Scientist: The target is a DUF7662 domain-containing protein from Alphaproteobacteria, possibly just one domain of it: MSREALMRDAARRGKYAPLYRHLDQMRGDEWATTFRELEQILGFRLPNSARLYRPWWANDVKSGHSQSMAWSMAGWKTGNVDLDAETLEFRRDKR

The starting binder is an antibody Fv: VH: EVQLVESGGGLVQPGGSLRLSCAASGFTLSNYAMHWVRQAPGKGLEWVAYINTLVDYTSYADSVKGRFTISADTSKNTAYLQMNSLRAEDTAVYYCAREGFFDDDSGTSPFLYWGQGTLVTVSS VL: DIQMTQSPSSLSASVGDRVTITCRASQSIYDVLAWYQQKPGKAPKLLIYSASSLQSGVPSRFSGSRSGTDFTLTISSLQPEDFATYYCQQYDKTTPRTFGQGTKVEIK

Structure prediction before any mutation:
């Protein structure tokens, strides 16, 4: 099994698996959303650091963060994070 | 293709009012934040206002708080800047701008999309 | 608010010269800094994002770097079309966004 396949399998089983599944089945290339909508998808509240610390939303999968694994392995990236408005944008990773 | 077109600039007396429009195409305004940036003649760029149209959230530069109001009409895919109690120092070209989307782990993005600008002149 | 101090305010240089423009942030903004080019009568154009990343379609003679809170835009070999005003911008916060005062580059 490739490293990518192992990471994708981990994302499907991790804490943020509901987000992985949501993104995996989405159509289109862009999704602007709110922290609240993500919490409804996840079934739990985001940690305080997600609301206080913009790098919580970083796309670096090498750091092992389970949240970034979930969206990155589903083929999406985050950006345009607004901690005051509590919004962000997902886009398909075209790499 | 993302495009932004400003309109509504003109000559106005001090204390007057003016409403600027930013017509957006190539994206759905209700899903994105919009900024206004101004540039006085021969001067630098100054950020003015922000609206996050996905939620009801706005922010303003201190120089315009209480006088300017940013808004959006999603049915027209258009953002607005209502400018009241205008002063000579508000004379500028006003640009609307939208962030790009970059994979740089900063979590924010610089302004990739700009309109052509609309001139507001406030003089006696 | 984060203040951006840009220098010089203007410069003159010849085609082929190496040109350096600097910005200093009043606090750490990591590498969350952009450079824009603005030609007369036109909207600004993004050149560099993330302090050193070149925007698509921008010539490779443009480069950016960071040392702490000091940021540098370099044009390695100035061309006639590089006559413009250059601005740095911090975007570490969604708002407010703050720009440097600008640097006007004039070609001799």

Where do they meet?

Colleague: Mostly along the target's strands and loops. Numbering each chain sequentially, heavy CDR-H2 covers target Asp82, Ala85 and Thr87, while CDR-H3 runs along target Lys77 to Val81. The light chain reaches target Arg54 and Asp82. All structures and outcomes here are predictions, with no measured affinities behind them.

Scientist: With that design as the reference, what about three heavy-chain mutations: glutamate in place of Tyr32, leucine in place of Asp103 and serine in place of Gly107?

Colleague: The variant ranks lower. In the reference, heavy Tyr32 hydrogen-bonds to target Glu30 and rests against Glu89, heavy Asp103 forms a salt bridge with target Lys77, and heavy Gly107 pairs backbones with target Asn80 and Val81. Adding an acid near acids and removing a salt bridge could both hurt, but the variant cannot be placed reliably, and no mutation can be singled out.

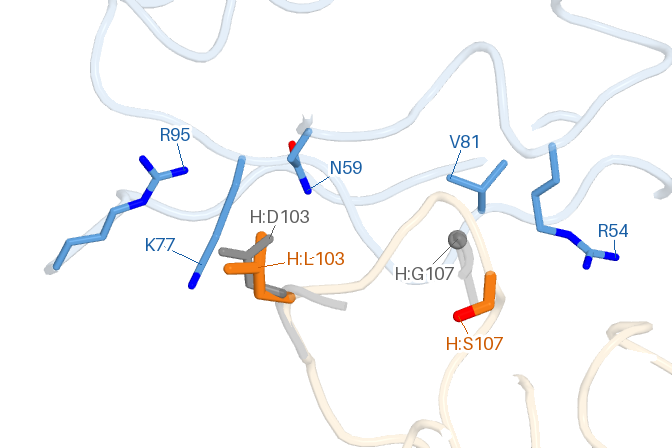
Serine in place of heavy Gly107 and leucine in place of heavy Asp103, with old side chains gray, new ones orange, and target residues including Lys77 and Val81 blue. The close-ups each come from a single predicted structure, whose polar contacts are dashed; the discussion ignores those that don't recur across predictions.

Scientist: And leucine in place of heavy Gly100, isoleucine in place of heavy Phe101 and threonine in place of light Asp92?

Colleague: Together they are predicted to diminish binding sharply, leaving no dependable pose. Heavy Phe101 originally spreads across target Lys77, Thr78, Gly79, Glu89 and Arg91, a surface that may suit a flat ring better than a branched chain. The backbones of heavy Gly100 and light Asp92 bond to target Asn80 and Arg54, respectively, so those mutations could contribute too.

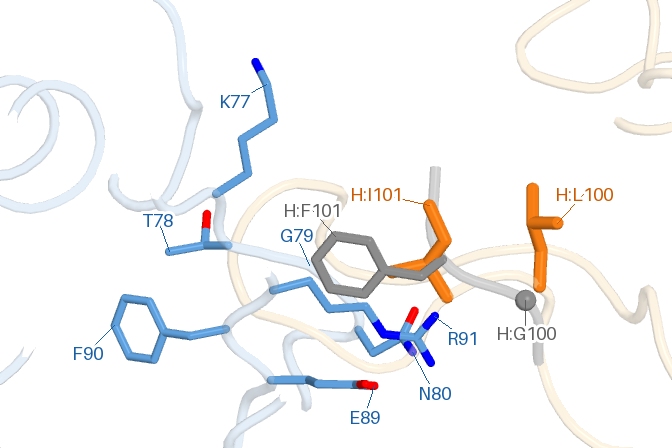
Isoleucine in place of heavy Phe101 and leucine in place of heavy Gly100, overlaid on the reference pose near target Lys77 to Asn80.

Scientist: What does glycine in place of heavy Arg98 do?

Colleague: It ranks far lower. This arginine, at the base of CDR-H3, lies near target Arg91, so removing it might seem to relieve repulsion. Instead the pose becomes uncertain. The contact doesn't explain that; perhaps the arginine supports the loop's shape.

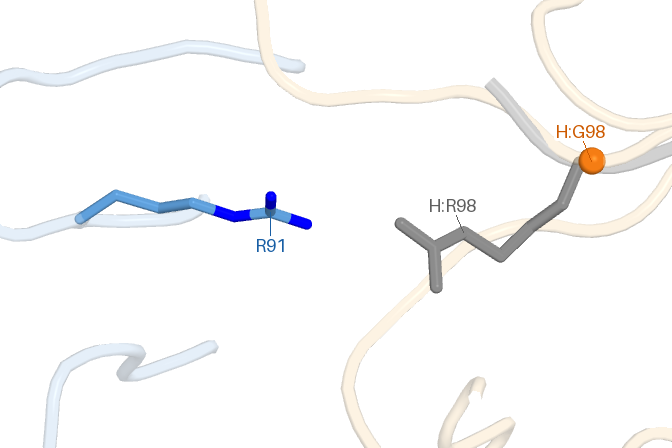
Glycine in place of heavy Arg98, overlaid on the reference pose beside target Arg91.

Scientist: How about glycine in place of heavy Ser109?

Colleague: Predicted binding diminishes greatly. The serine hydrogen-bonds to target Asn80, and with glycine no convincing arrangement emerges. The lost bond may matter, or glycine may make CDR-H3 too flexible.

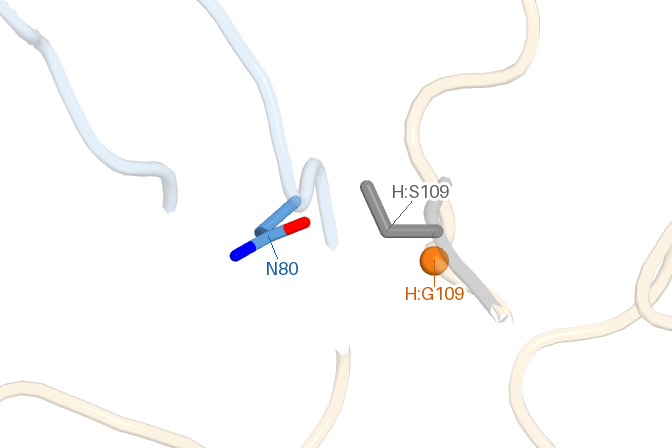
Glycine in place of heavy Ser109, overlaid on the reference pose beside target Asn80.

Scientist: In CDR-L3, what about methionine in place of light Lys93?

Colleague: That ranks much lower. The lysine only grazes target Arg54, and the variant's placement is unresolved, so the contacts leave this drop unexplained.

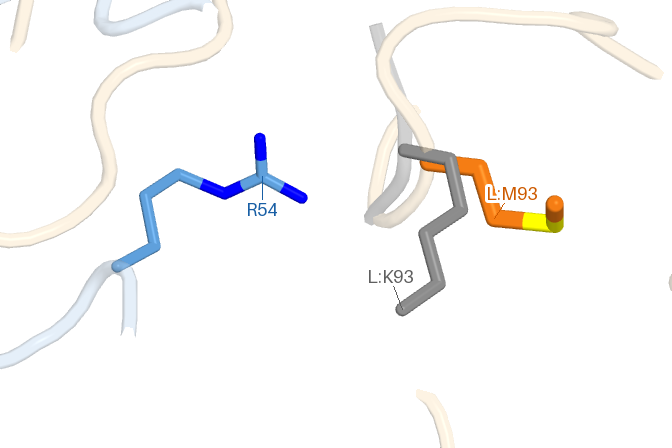
Methionine in place of light Lys93, overlaid on the reference pose near target Arg54.

Scientist: Suppose we combine glycine in place of heavy Asp56, tyrosine in place of heavy Ser109 and alanine in place of light Val32?

Colleague: This is predicted to boost binding, and the variant becomes the reference. Heavy position 56 has no consistent target contact before or after, the tyrosine gives up serine's bond to target Asn80, and light Ala32 newly brushes target Arg54. Elsewhere, heavy Tyr32 trades target Glu30 and Glu89 for Asn80 and a hydrogen bond to Arg91. Light Thr94 gains a bond to target Asp82, and heavy Leu54 leaves target Thr34. The benefit may be indirect, and no single mutation can take credit.

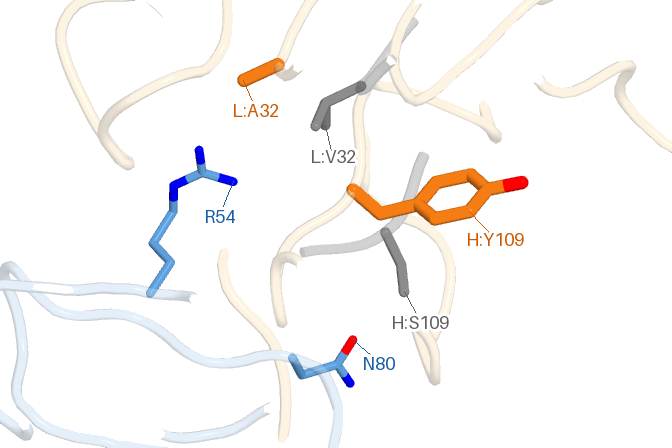
Tyrosine in place of heavy Ser109 and alanine in place of light Val32, with target Arg54 and Asn80.

Scientist: What about serine in place of heavy Asn31, in CDR-H1?

Colleague: The ranking is essentially unchanged, so the reference keeps asparagine. It rests against target Ala32, which the shorter serine only skims, suggesting that this contact contributes little.

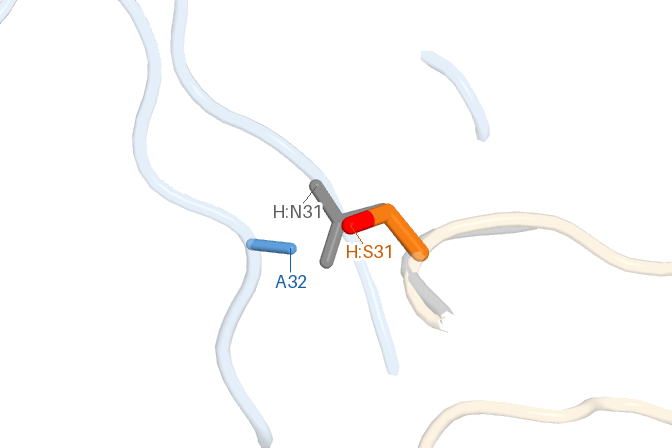
Serine in place of heavy Asn31, beside target Ala32.

Scientist: And glutamate in place of heavy Gly107?

Colleague: It is predicted to diminish binding severely. The glycine's backbone hydrogen-bonds to that of target Val81, whereas the variant has no trustworthy pose. Such a close approach probably leaves little room for a side chain.

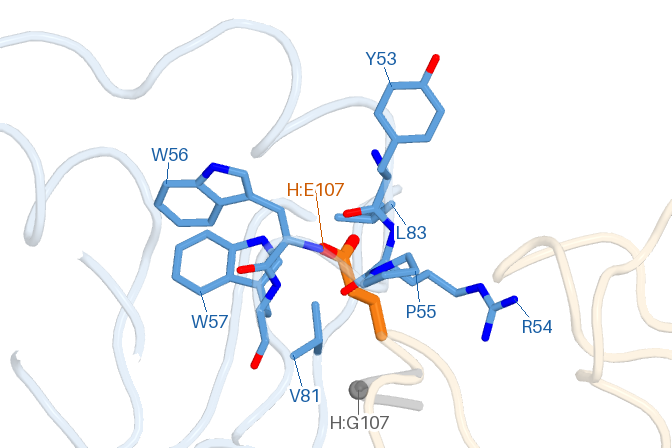
Glutamate in place of heavy Gly107, overlaid on the reference pose among target Arg54, Trp57 and Val81.

Scientist: What about tyrosine in place of heavy Gly107?

Colleague: This also ranks far lower, with no reliable model of the bond to target Val81. Since a neutral ring fares like an acid, the likely issue is space, or a backbone shape that favors glycine.

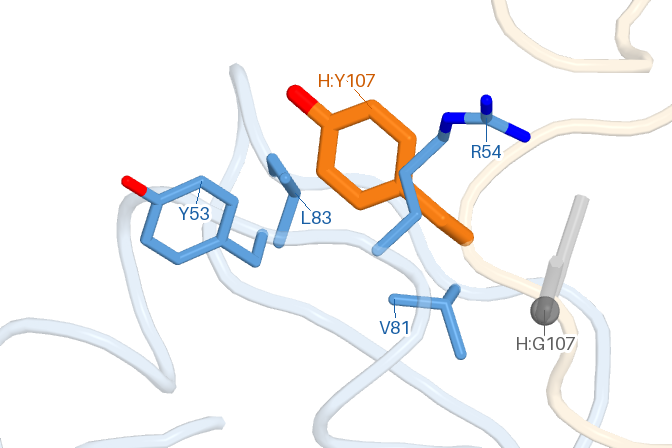
Tyrosine in place of heavy Gly107, overlaid on the reference pose near target Tyr53, Arg54, Val81 and Leu83.

Scientist: Within the heavy chain, what about serine in place of Tyr50, phenylalanine in place of Tyr57 and tyrosine in place of Phe102?

Colleague: The combination ranks much lower. Heavy Ser50 loses the tyrosine's packing and hydrogen bond with target Asp82, while heavy Phe57 still lies against target Asp84 and Ala85. Heavy position 102 goes from grazing target Thr78 and Gly79 to backbone bonding with Asn80. The pose shifts: heavy Tyr32 regains target Glu30 and Glu89, but heavy Thr108 leaves target Arg54, and light Thr94 loses its bond to target Asp82. Depriving that aspartate of hydroxyl partners is a plausible cost, though it isn't isolated.

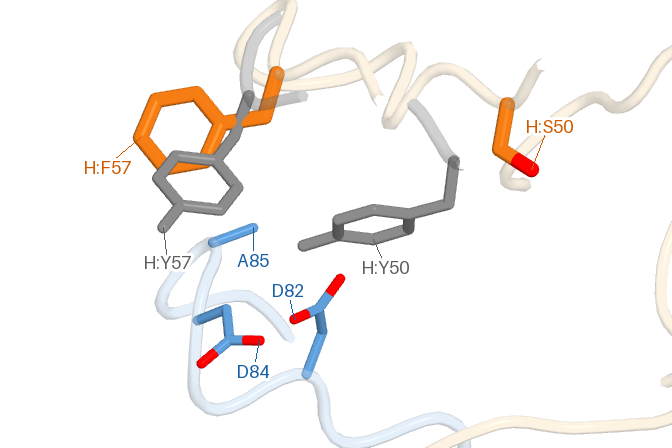
Phenylalanine in place of heavy Tyr57 and serine in place of heavy Tyr50, with target Asp82, Asp84 and Ala85.

Scientist: How does leucine in place of heavy Glu99 fare?

Colleague: It ranks higher and joins the reference. The glutamate has no lasting target contact, while leucine lightly touches target Asn80. The backbone of heavy Ser106 also gains a hydrogen bond to target Arg54, and light Tyr30 meets target Pro55. Replacing a charge with a nonpolar side chain may help CDR-H3 settle against the target.

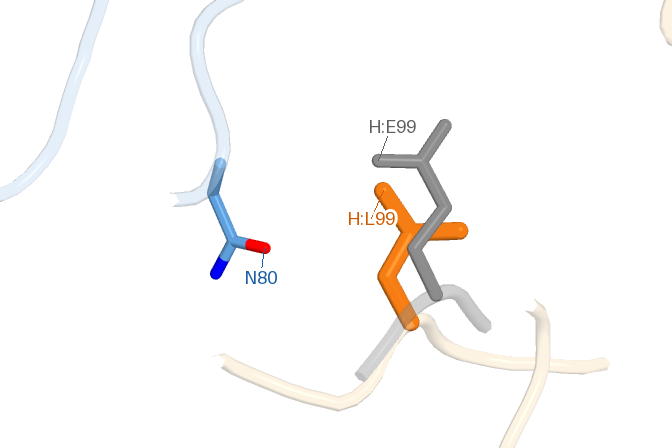
Leucine in place of heavy Glu99, beside target Asn80.

Scientist: What about phenylalanine in place of Tyr32, tryptophan in place of Leu54 and leucine in place of Gly107, all heavy?

Colleague: Predicted binding diminishes steeply, and the pose is unclear. Phenylalanine lacks the hydroxyl available for bonding to target Arg91, and tryptophan may crowd the target's Ala32, Thr33 and Thr87 patch. Losing the glycine beside target Asn80 and Val81 could suffice, judging from the single mutations there.

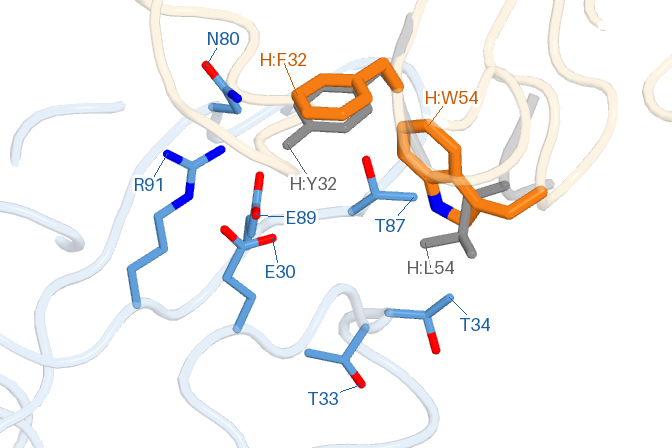
Tryptophan in place of heavy Leu54 and phenylalanine in place of heavy Tyr32, overlaid on the reference pose near target Glu30, Thr33, Thr87 and Arg91.

Scientist: And phenylalanine in place of heavy Leu54, aspartate in place of heavy Phe101 and valine in place of light Ile29?

Colleague: They rank about level with the reference, which stays. Heavy Phe54 keeps leucine's contacts and adds target Thr34. Heavy Asp101 exchanges broad ring packing for a salt bridge with target Arg91, while heavy Phe102 takes over target Thr78, Gly79 and Glu89. Heavy Arg98 no longer sits close to target Arg91, and light position 29 still just brushes target Arg54. Gains and losses may cancel.

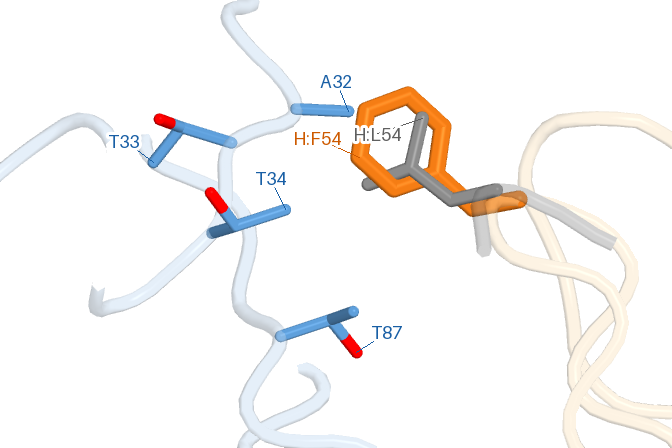
Phenylalanine in place of heavy Leu54, with target Ala32, Thr33, Thr34 and Thr87.

Scientist: What happens with serine in place of heavy Tyr109?

Colleague: The reversion is predicted to boost binding and is carried forward. Tyrosine has no stable target contact, whereas serine bonds to target Asn80 through both backbone and side chain. Heavy Gly100 regains its bond to that asparagine, heavy Tyr32 recovers target Glu30, and heavy Leu54 recovers target Thr34, although light-chain packing against target Pro55 and Asp82 is lost. A small hydroxyl side chain seems to fit best, so the earlier triple mutation may have improved despite its tyrosine.

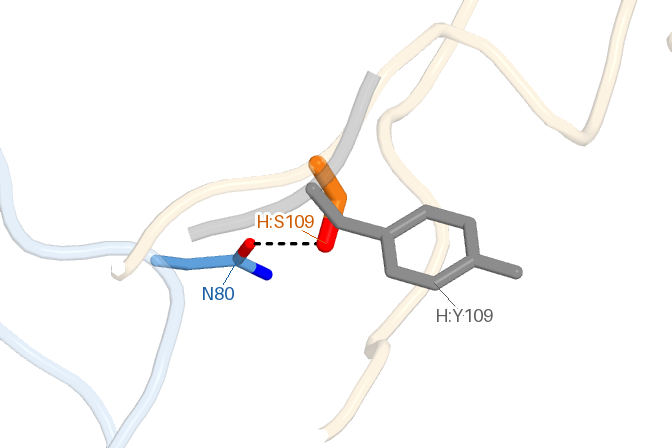
Serine in place of heavy Tyr109, beside target Asn80.

Scientist: How about leucine in place of heavy Asn52, histidine in place of heavy Gly107 and arginine in place of light Thr94?

Colleague: That variant ranks far lower and has no settled placement. Leucine cannot reproduce the asparagine's hydrogen bonds to target Asp82 and Thr87, and histidine probably crowds the backbone pairing with target Asn80 and Val81. Light Thr94 only skims target Asp82 and Asp84; any attraction arginine offers those acids doesn't rescue the combination.

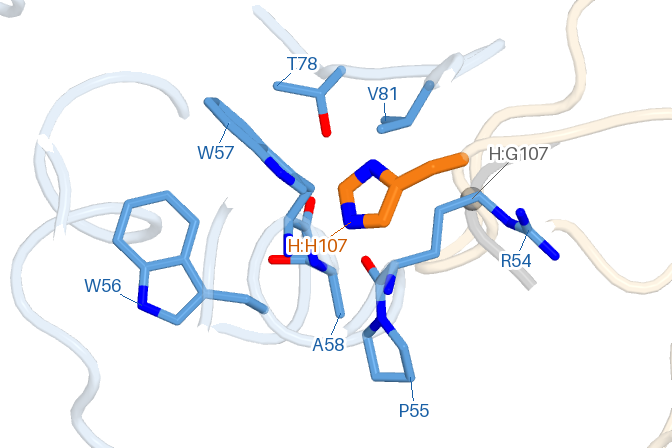
Histidine in place of heavy Gly107, overlaid on the reference pose among target Arg54, Trp57, Ala58 and Val81.

Scientist: And glutamine in place of light Lys93?

Colleague: Predicted binding holds roughly steady, and lysine stays. Both residues make only glancing contact with target Arg54. The positive charge appears dispensable. Polarity might explain the contrast with methionine, though that mutation sits in a different background.

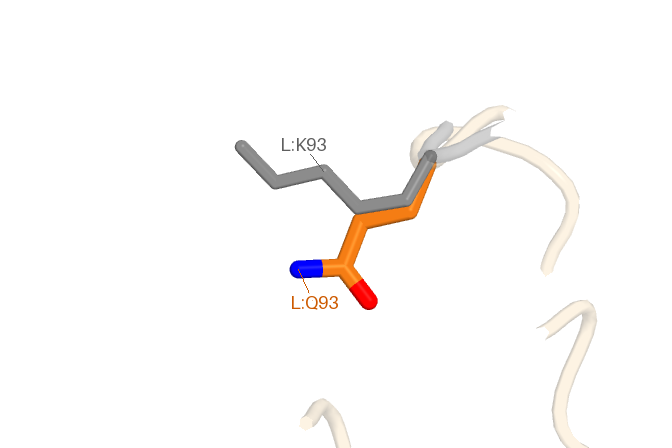
Glutamine in place of light Lys93, with no target residue near enough to draw.

Scientist: Which design is best overall?

Colleague: The one with glycine in place of heavy Asp56, leucine in place of heavy Glu99 and alanine in place of light Val32. It ranks far higher than the start, with a confidently predicted interface: VH: EVQLVESGGGLVQPGGSLRLSCAASGFTLSNYAMHWVRQAPGKGLEWVAYINTLVGYTSYADSVKGRFTISADTSKNTAYLQMNSLRAEDTAVYYCARLGFFDDDSGTSPFLYWGQGTLVTVSS VL: DIQMTQSPSSLSASVGDRVTITCRASQSIYDALAWYQQKPGKAPKLLIYSASSLQSGVPSRFSGSRSGTDFTLTISSLQPEDFATYYCQQYDKTTPRTFGQGTKVEIK

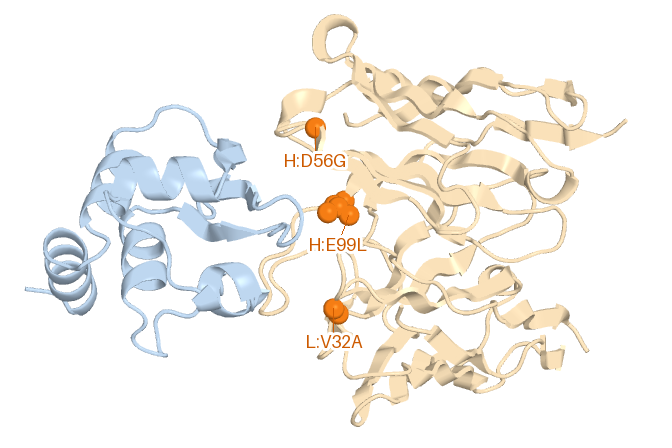
The final complex, with the target pale blue, the binder pale orange and side chains that differ from the start as orange spheres.

Scientist: So what does this target want from a binder?

Colleague: The predictions favor a CDR-H3 lying close along target Asn80 and Val81, with glycine at heavy 107, a small hydroxyl at heavy 109 and nonpolar leucine at heavy 99. They also favor keeping heavy Arg98, despite its positive neighbor.

Less directly, the combined mutations support hydrogen-bonding partners for target Asp82 and Thr87, supplied by heavy Tyr50 and Asn52, a tyrosine at heavy 32 for target Glu30 and Arg91, and an acid at heavy 103 for target Lys77. The modelled interface also uses a hydrophobic residue at heavy 54 and a ring over target Thr78 and Gly79, from heavy 101 or possibly 102.

Avoid any side chain at heavy 107, glycine at heavy 98 or 109, and methionine at light 93.